# Minibinder mutations against the molecular chaperone TorD

The target is the molecular chaperone TorD from Gammaproteobacteria.

Target sequence: MGGLLGLPGDESLPLLEELSRRHPWLAPAVAELSALPLDQWQGEYTRLFVNDRPRTRCPPFESAYRGGSMDGPAGTEVAALYRRAGLGAEAMPPDYLGTELECAAFLLERGETALLRELRREHLARWVPRFATDLREAAGLRLYRLLGERLALLFDGDGGAA

Starting binder: DDRYTPFVAYNWRNPDDDDYPQMFFFEDDDGNVYTTEVEISEDDYDDDDGTTVEVKDKDGNTYTVYVSFGNDYTPEDYERLKKLQKKQLRRQ

Predicted complex (target, then binder):
């Protein structure tokens, strides 16, 4: 999931094809992207997540949805959680979606269920549903619409796949 | 030499807020990442070409960077973004 939220490169379509074998819901995205030049895929990415007129459609930061600056409480709190897990944020802000999801995967792999539950309840669940709504509304490519649908399912009331 | 330093700019904005703070990231030659908040008006966004902004690093050095929209990012901008995104978490 998290890797698909990064800027696509030459490696991205082969990786997506590999993932679609285990995740058939990705097949429509593979079909569409197979016919699309990479630079148009990259342009959709930057339009959605990086910068567009008049504003970024889906800013992938917890603080954008919860208020405050990037140095505010959301980032500070999640950075402290990373340190408790033996991790630290690097160049990307601690409240970047990719960073939070990478930590979630790390905690799941290590069986750190209490920290994973805290990350989900105190951070991801507080903003990712709104991010997923924005993504589903703004996406022009099937990949990003499908990702928005999957992110929304992860945080509906059932406790989902995790 | 460093007036147009390579730069990746995220336009961070609360979707429910009328204010337009912009968050910009840049990376120096040593790999350090800095952020700055600037205010760019909607009038500056009326052009298709993007705009330039001034950012400062932690030492007070000023850089002038070009901020693109949507599909207007260059291949160099894409490479900078890919490098930046690989730096999310590290083990402590």
């Amino acid at each position: 999931m998290g890797g698909l939220l990064g800027l696509p490169g030459d490696e991205s379509l082969p990786l997506l094809e590999e993932l679609s074998r285990r995740h058939p819901w990705l097949a429509p995205a593979v079909a569409e992207l197979s016919a699309l030049p990479l630079d148009q895929w990259q342009g959709e990415y930057t339009r959605l997540f990086v910068n567009d007129r008049p504003r970024t459609r889906c800013p992938p930061f917890e603080s954008a949805y919860r208020g405050g600056s990037m140095d505010g409480p959301a980032g500070t709190e999640v950075a402290a959680l990373y340190r408790r897990a033996g991790l630290g944020a690097e160049a990307m802000p601690p409240d970047y979606l990719g960073t939070e999801l990478e930590c979630a995967a790390f905690l799941l792999e290590r069986g750190e269920t209490a920290l994973l539950r805290e990350l989900r309840r105190e951070h991801l669940a507080r903003w990712v549903p709104r991010f997923a709504t924005d993504l589903r509304e703004a996406a022009g490519l099937r990949l990003y619409r499908l990702l928005g649908e999957r992110l929304a399912l992860l945080f509906d009331g059932d406790g989902g796949a995790a | 030499d460093d007036r147009y330093t390579p730069f990746v700019a995220y336009n961070w904005r609360n979707p429910d807020d009328d204010d337009y703070p912009q968050m910009f990231f840049f990376e120096d030659d040593d790999g350090n990442v800095y952020t700055t908040e600037v205010e760019i008006s909607e009038d500056d966004y009326d052009d298709d070409d993007g705009t330039t902004v001034e950012v400062k690093d932690k030492d007070g050095n000023t850089y002038t960077v070009y901020v693109s929209f949507g599909n207007d990012y260059t291949p160099e901008d894409y490479e900078r973004l890919k490098k930046l995104q690989k730096k999310q978490l590290r083990r402590q």

All structures and binding effects described here are predicted by computation, and none has been measured.

## The binder's first strand, second helix and tail

Trial 1 makes N14F and K82R in the starting binder, and the modelled interaction gets stronger. N14 rested only on target A64, while the phenylalanine ring also reaches P59 and Y65. In the binder's second helix, R82 keeps the lysine's contact with target L7, adds G9 and forms a salt bridge with E11. Either the broader nonpolar surface or the charge pair could explain the gain. This variant becomes the current lead.

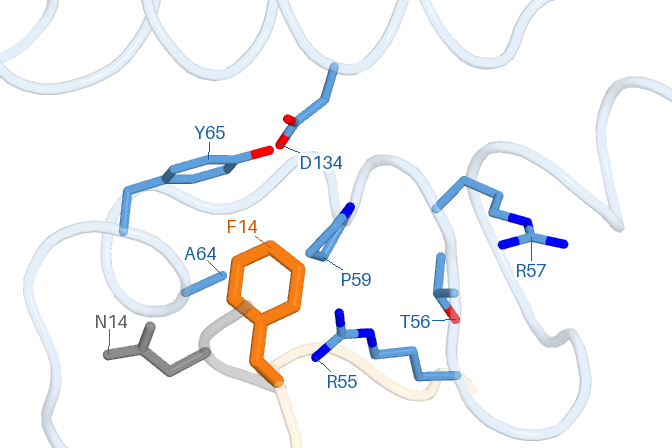
N14F, with the old side chain in gray, the new one in orange and target residues, including P59, A64 and Y65, in blue. These views use one predicted model apiece and draw its polar contacts as dashes; the text counts only contacts that most of the models share.

Trial 2 tries Q92L at the binder's C terminus and scores below the current lead. Leucine keeps the backbone hydrogen bond to target G86 and also lies against R83, L87 and G88. The added contacts do not explain the decline.

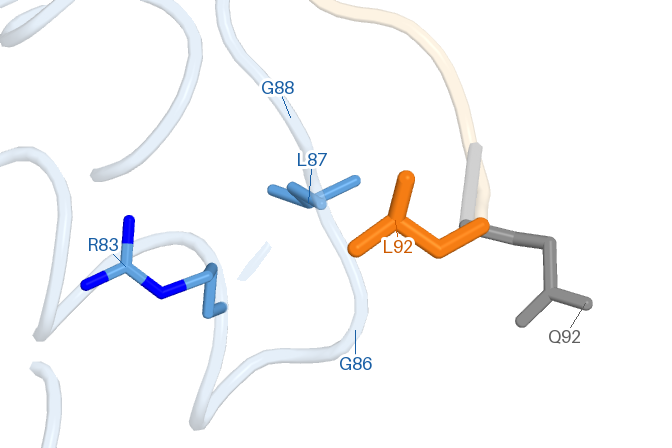
Q92L beside target R83, G86, L87 and G88.

In trial 3, N11E, L84P and L89R together are predicted to diminish binding sharply. The variant has no reliable placement on the target, so only the old contacts can be read. Binder N11 hydrogen-bonds to target V50, N51 and T56, L84 touches M92, and L89 nestles among Y82, L87, T99, E102 and C103. A charge in that largely nonpolar pocket or a proline in the helix could be disruptive, but no single mutation can be blamed.

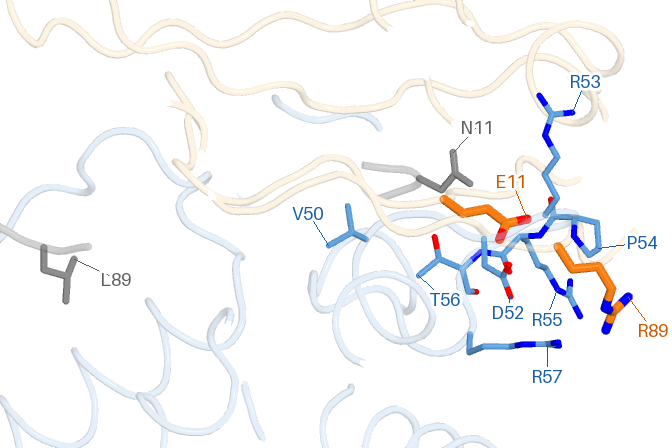
N11E and L89R, laid onto the earlier design's pose, with target V50, D52, R55 and T56 among the residues drawn.

Trial 4 combines A9P, N11L and R90H, and the predicted effect is negative. Binder position 9 still only grazes the target. L11 keeps the backbone hydrogen bonds to target V50 and T56, but its nonpolar side chain cannot hydrogen-bond to N51. H90 adds hydrogen bonds to target G88 and E90. Lost polarity at 11 or a proline in the strand may outweigh these additions.

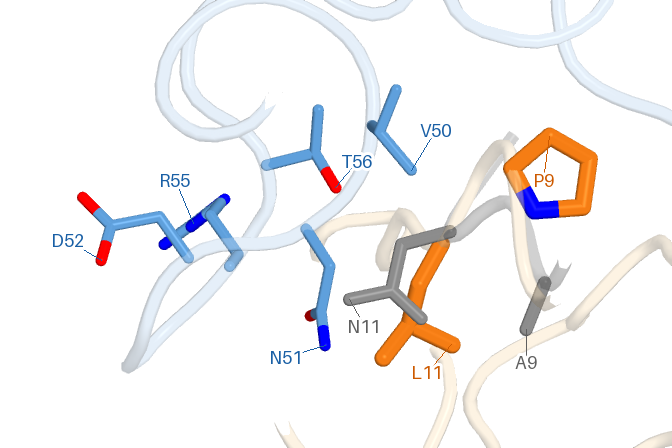
N11L and A9P near target V50, N51 and T56.

With L81A and L89R in trial 5, the modelled interaction gets much weaker. No dependable pose emerges. L81A shortens a side chain that touched target L7, and L89R again replaces the pocket leucine. Its recurrence from trial 3 makes L89R a suspect, though it is never tested alone.

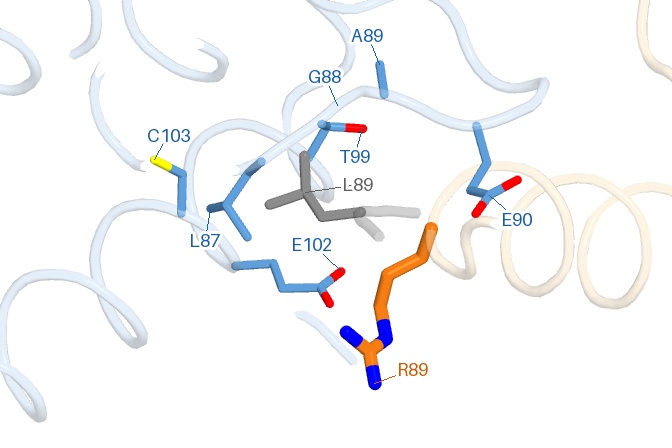
L89R, laid onto the earlier design's pose, near target L87, T99, E102 and C103.

## Around target N51, M70 and M92

Trial 6 introduces G70D, which scores below the current lead. Both glycine and aspartate merely brush target N51. Elsewhere, binder N11 loses its hydrogen bond to N51 and F14 leaves A64, while F25 and K87 gain contacts. These mixed shifts give no clear cause.

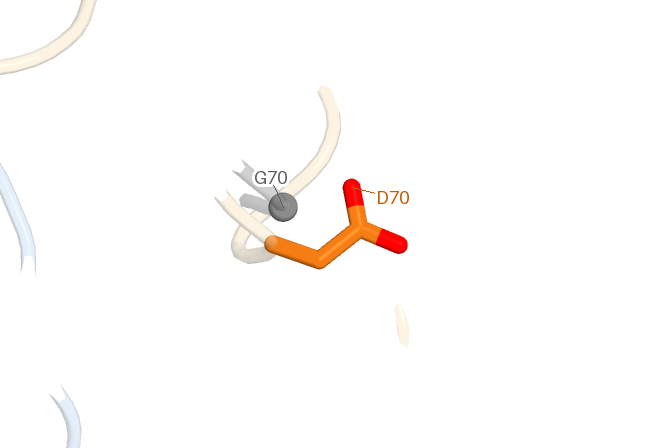
G70D, with no target residue close enough to be drawn.

F25T, in trial 7, has a strongly negative predicted effect. The binder's F25 ring lies against target M92, and with threonine there the complex cannot be placed with confidence. A small polar side chain probably cannot cover this hydrophobic patch, and the ring may also support the binder's own fold.

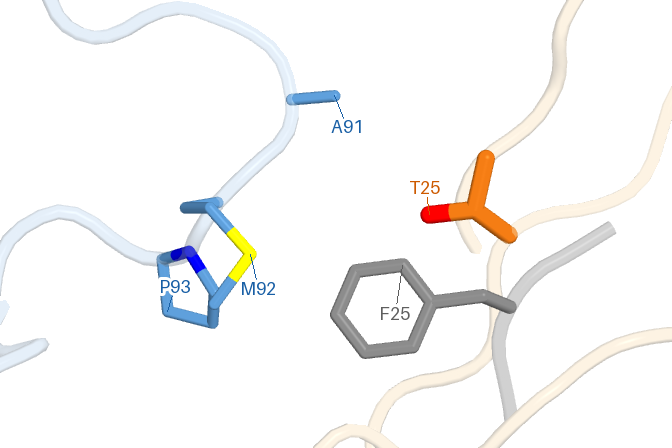
F25T, laid onto the earlier design's pose, beside target A91, M92 and P93.

Trial 8 brings together A9S, G70D and L84V and is predicted to boost binding. S9 hydrogen-bonds to target N51, which alanine hardly touched, and V84 contacts A91 as well as M92. Binder Y73 also gains a hydrogen bond to N51, while N11 loses its own. D70 remains at the margin. Because G70D alone was unfavorable, the benefit probably comes from A9S, L84V or the combination. All three mutations are carried forward in the current lead.

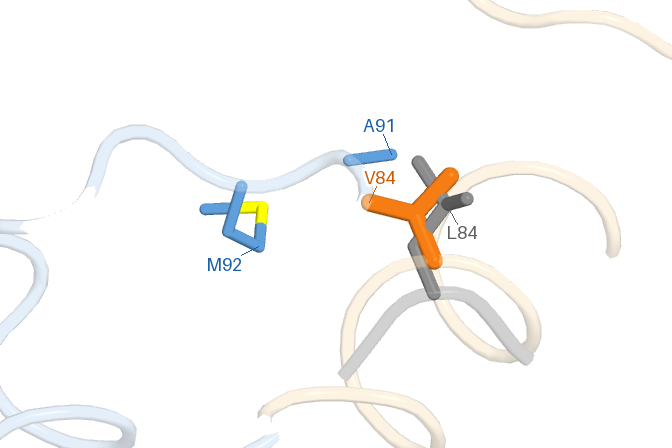
L84V beside target A91 and M92.

Trial 9 makes P21F, and the modelled interaction gets stronger. Proline, in the binder's second strand, had no steady contact, whereas phenylalanine settles against target M70. Binder W12 regains its contact with M70, and F14 gains S63 and A64, although T35 and E37 let go of M70. Aromatic rings pair well with methionine's flexible, sulfur-containing side chain, which may explain the gain. F21 joins the current lead.

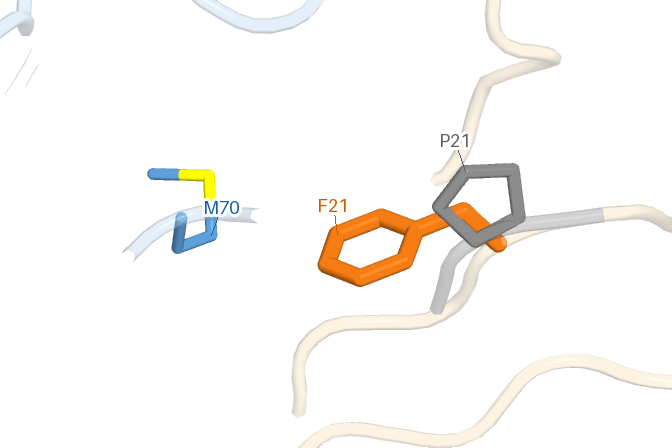
P21F beside target M70.

## The binder's helices and neighboring loops

D46E, in trial 10, leaves predicted binding about the same, and it is not kept. The aspartate in the binder's first helix only skims target R53, and glutamate makes no lasting contact, so little is gained or lost.

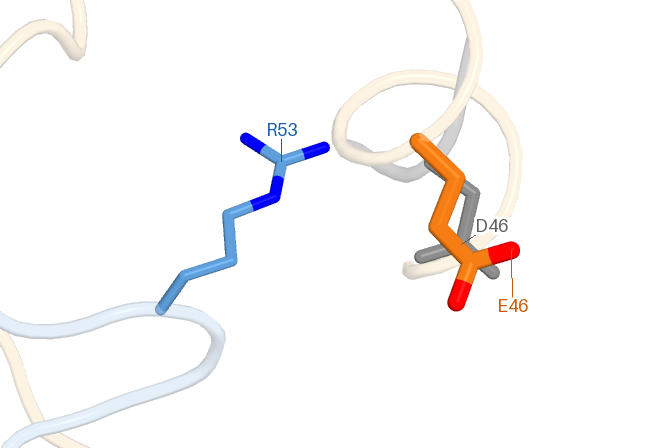
D46E near target R53.

Trial 11 reverses a charge with R82E and scores far below the current lead. Glutamate still touches target L7 but loses G9, and the salt bridge with E11 gives way to neighboring negative charges. This single mutation suggests that the charge facing target E11 matters greatly.

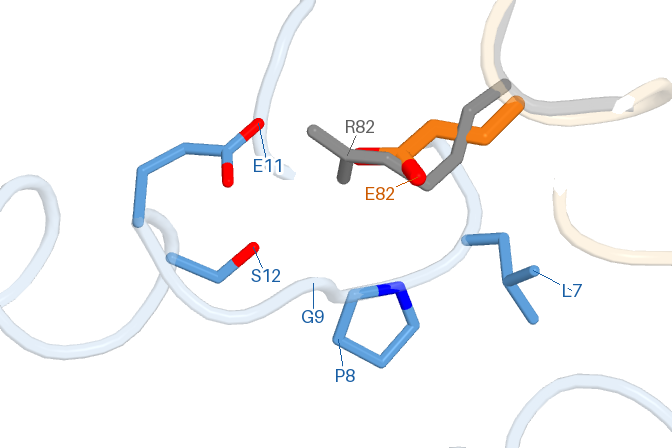
R82E near target L7, G9 and E11.

For trial 12, with R13Q, F14L and F69L, the predicted effect is negative. Binder position 13 is peripheral before and after. F14 by now spreads across target S63, A64, G67, G68 and S69, while leucine scarcely reaches the glycines. L69 loses the phenylalanine's packing against target R53 and the backbone hydrogen bond to N51. Both rings seem to cover surface that leucine cannot, but their contributions are not separated.

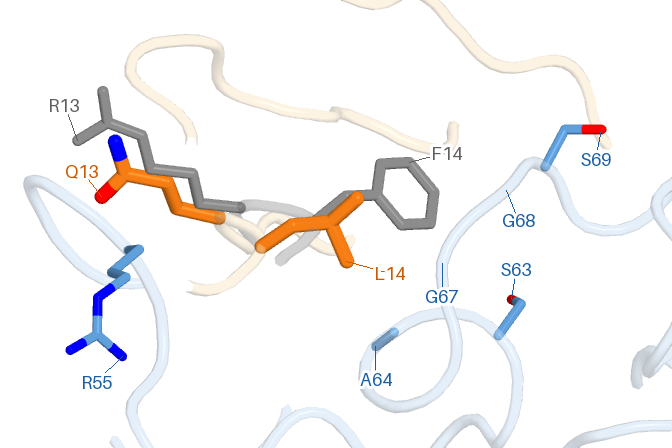
F14L and R13Q near target R55, S63, A64, G67, G68 and S69.

Trial 13 combines F14L, F69I and K86R, and the modelled interaction gets much weaker. L14 again gives up nearly all of the ring's contacts. I69 keeps the backbone hydrogen bond to target N51 but leaves R53, as does binder Y45. R86 has no steady partner where lysine grazed target E11. The same two rings are lost as in trial 12, and the contacts do not clearly explain the larger drop.

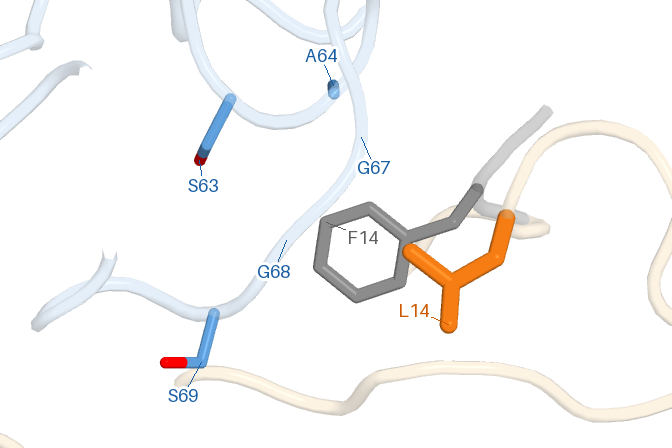
F14L beside target S63, A64, G67, G68 and S69.

## Along the binder's strands

Trial 14 tests K56E, which scores level with the current lead and is set aside. Neither side chain in the binder's fourth strand makes steady contact with the target, which probably explains why this charge reversal is tolerated.

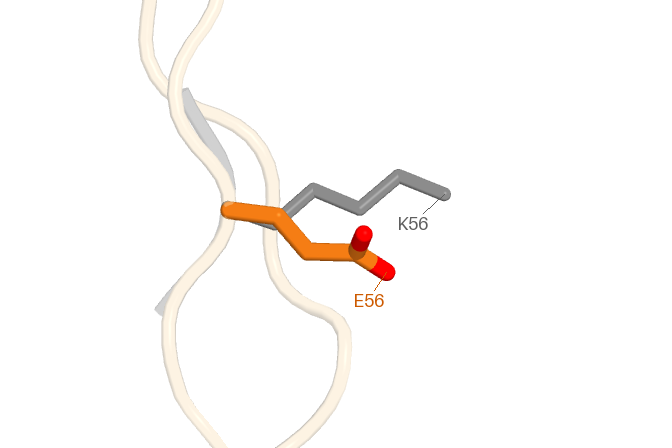
K56E, with no target residue near enough to be drawn.

In trial 15, F21N is predicted to diminish binding. Asparagine loses the contact with target M70. Binder W12 also leaves M70, and F14 loses S63 and S69. Together with trial 9, this suggests that a large nonpolar group at 21 both covers the methionine and steadies neighboring rings.

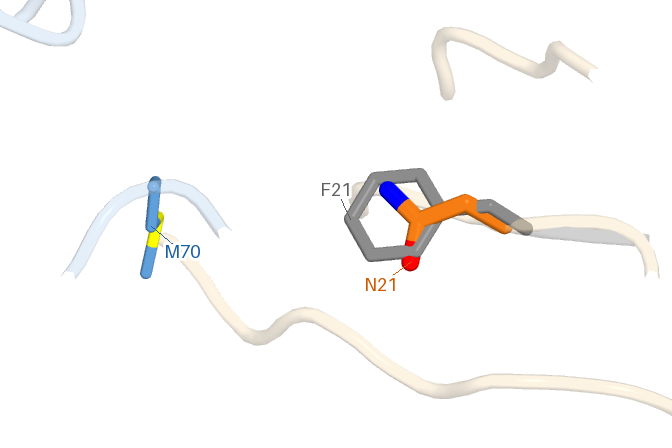
F21N beside target M70.

Trial 16 makes N11G, F14I and R82K and scores far below the current lead. G11 retains only the backbone hydrogen bond to target T56, losing the pairing with V50 and the side-chain contacts with N51, D52 and T56. I14 just brushes target G68. K82 preserves all of arginine's contacts, including the salt bridge, so positions 11 and 14 are the likelier causes.

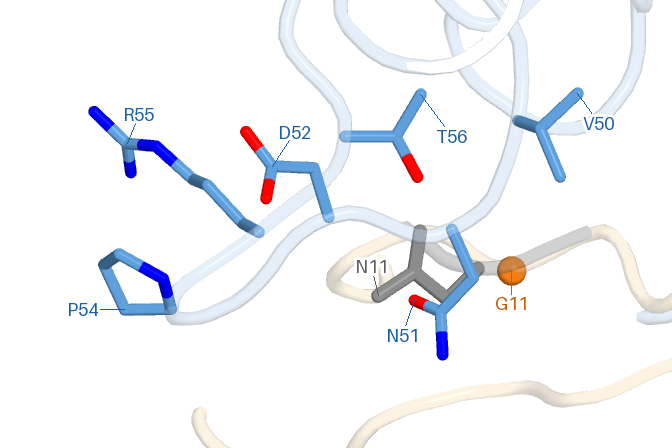
N11G near target V50, N51, D52 and T56.

With R91Q in trial 17, the modelled interaction gets weaker. Glutamine removes a like-charge approach to target R110, keeps F106 and adds L87, so the local contacts do not account for the result. Farther away, binder S9 loses its hydrogen bond to N51 and F14 loses S63 and G68, which may contribute.

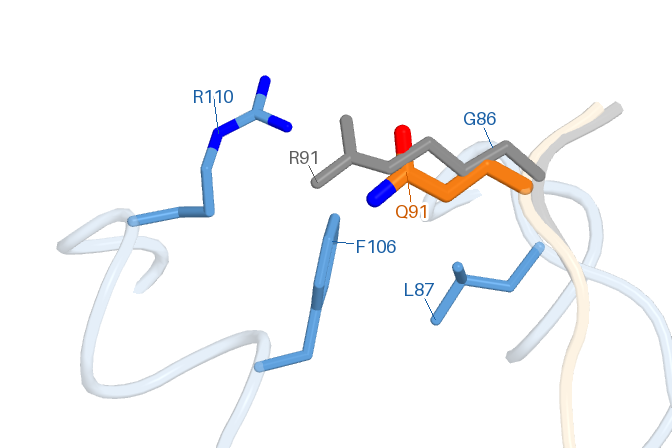
R91Q near target L87, F106 and R110.

Trial 18 combines Y10E, L89Q and R90M, and the predicted effect is strongly negative. No trustworthy pose is found. Y10E puts a charge in place of a ring lying against target F49, V50, P60 and F61, and L89Q makes the pocket residue polar. R90 was held to target G88 through its backbone, which methionine could in principle match. The two hydrophobic losses are plausible causes, though neither is isolated.

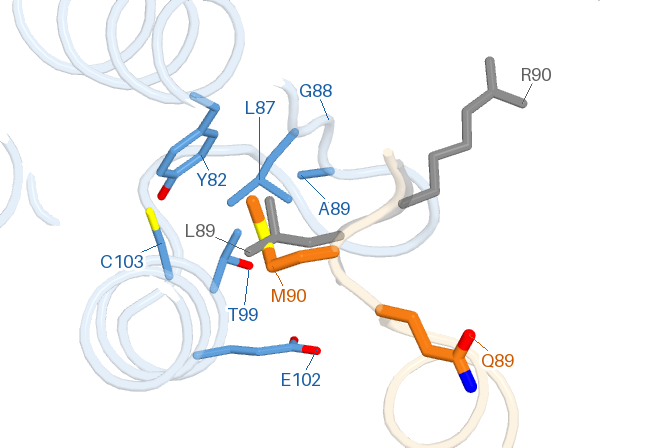
R90M and L89Q, laid onto the earlier design's pose, near target Y82, L87, G88, T99, E102 and C103.

## What the target wants from a binder

The best design is the one from trial 9, carrying A9S, N14F, P21F, G70D, K82R and L84V. It scores far above the starting binder, and its interface is predicted with confidence.

Final binder: DDRYTPFVSYNWRFPDDDDYFQMFFFEDDDGNVYTTEVEISEDDYDDDDGTTVEVKDKDGNTYTVYVSFDNDYTPEDYERLRKVQKKQLRRQ

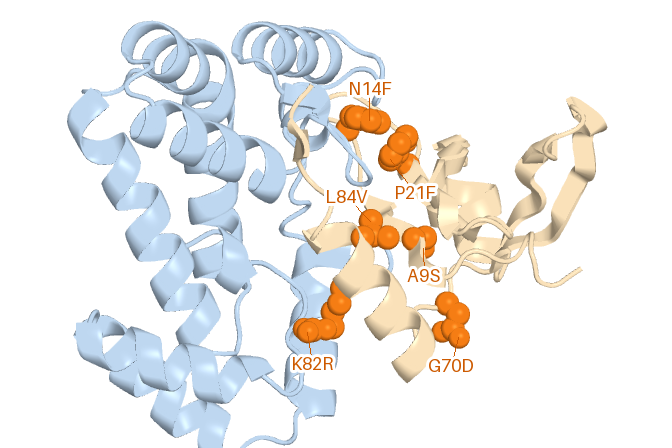
The final complex, with the target in pale blue, the binder in pale orange and the side chains that differ from the start as orange spheres.

The predictions favor aromatic side chains over the target's nonpolar patches. The clearest cases, from single mutations, are binder F21 on target M70 and F25 on M92. Binder Y10 against target F49, V50, P60 and F61, F14 across the S63–S69 stretch, F69 on R53, and L89 in the pocket by Y82, L87 and C103 also appear important, although their replacements always came with other mutations.

Among polar contacts, the predictions favor a positive side chain at binder position 82, facing target E11. They also favor keeping hydrogen-bonding residues at 9 and 11 near target N51, with less direct evidence. The binder's tail pairs through its backbone with the target's G86–M92 stretch and is predicted to do better with R91 and Q92 left in place. Positions 46 and 56 tolerate the mutations tried.

The main things to avoid are a negative charge opposite target E11, small or polar replacements for the contacting rings and, probably, a polar or charged residue at binder position 89. Extra contacts or the removal of a like-charge pair do not by themselves ensure stronger predicted binding.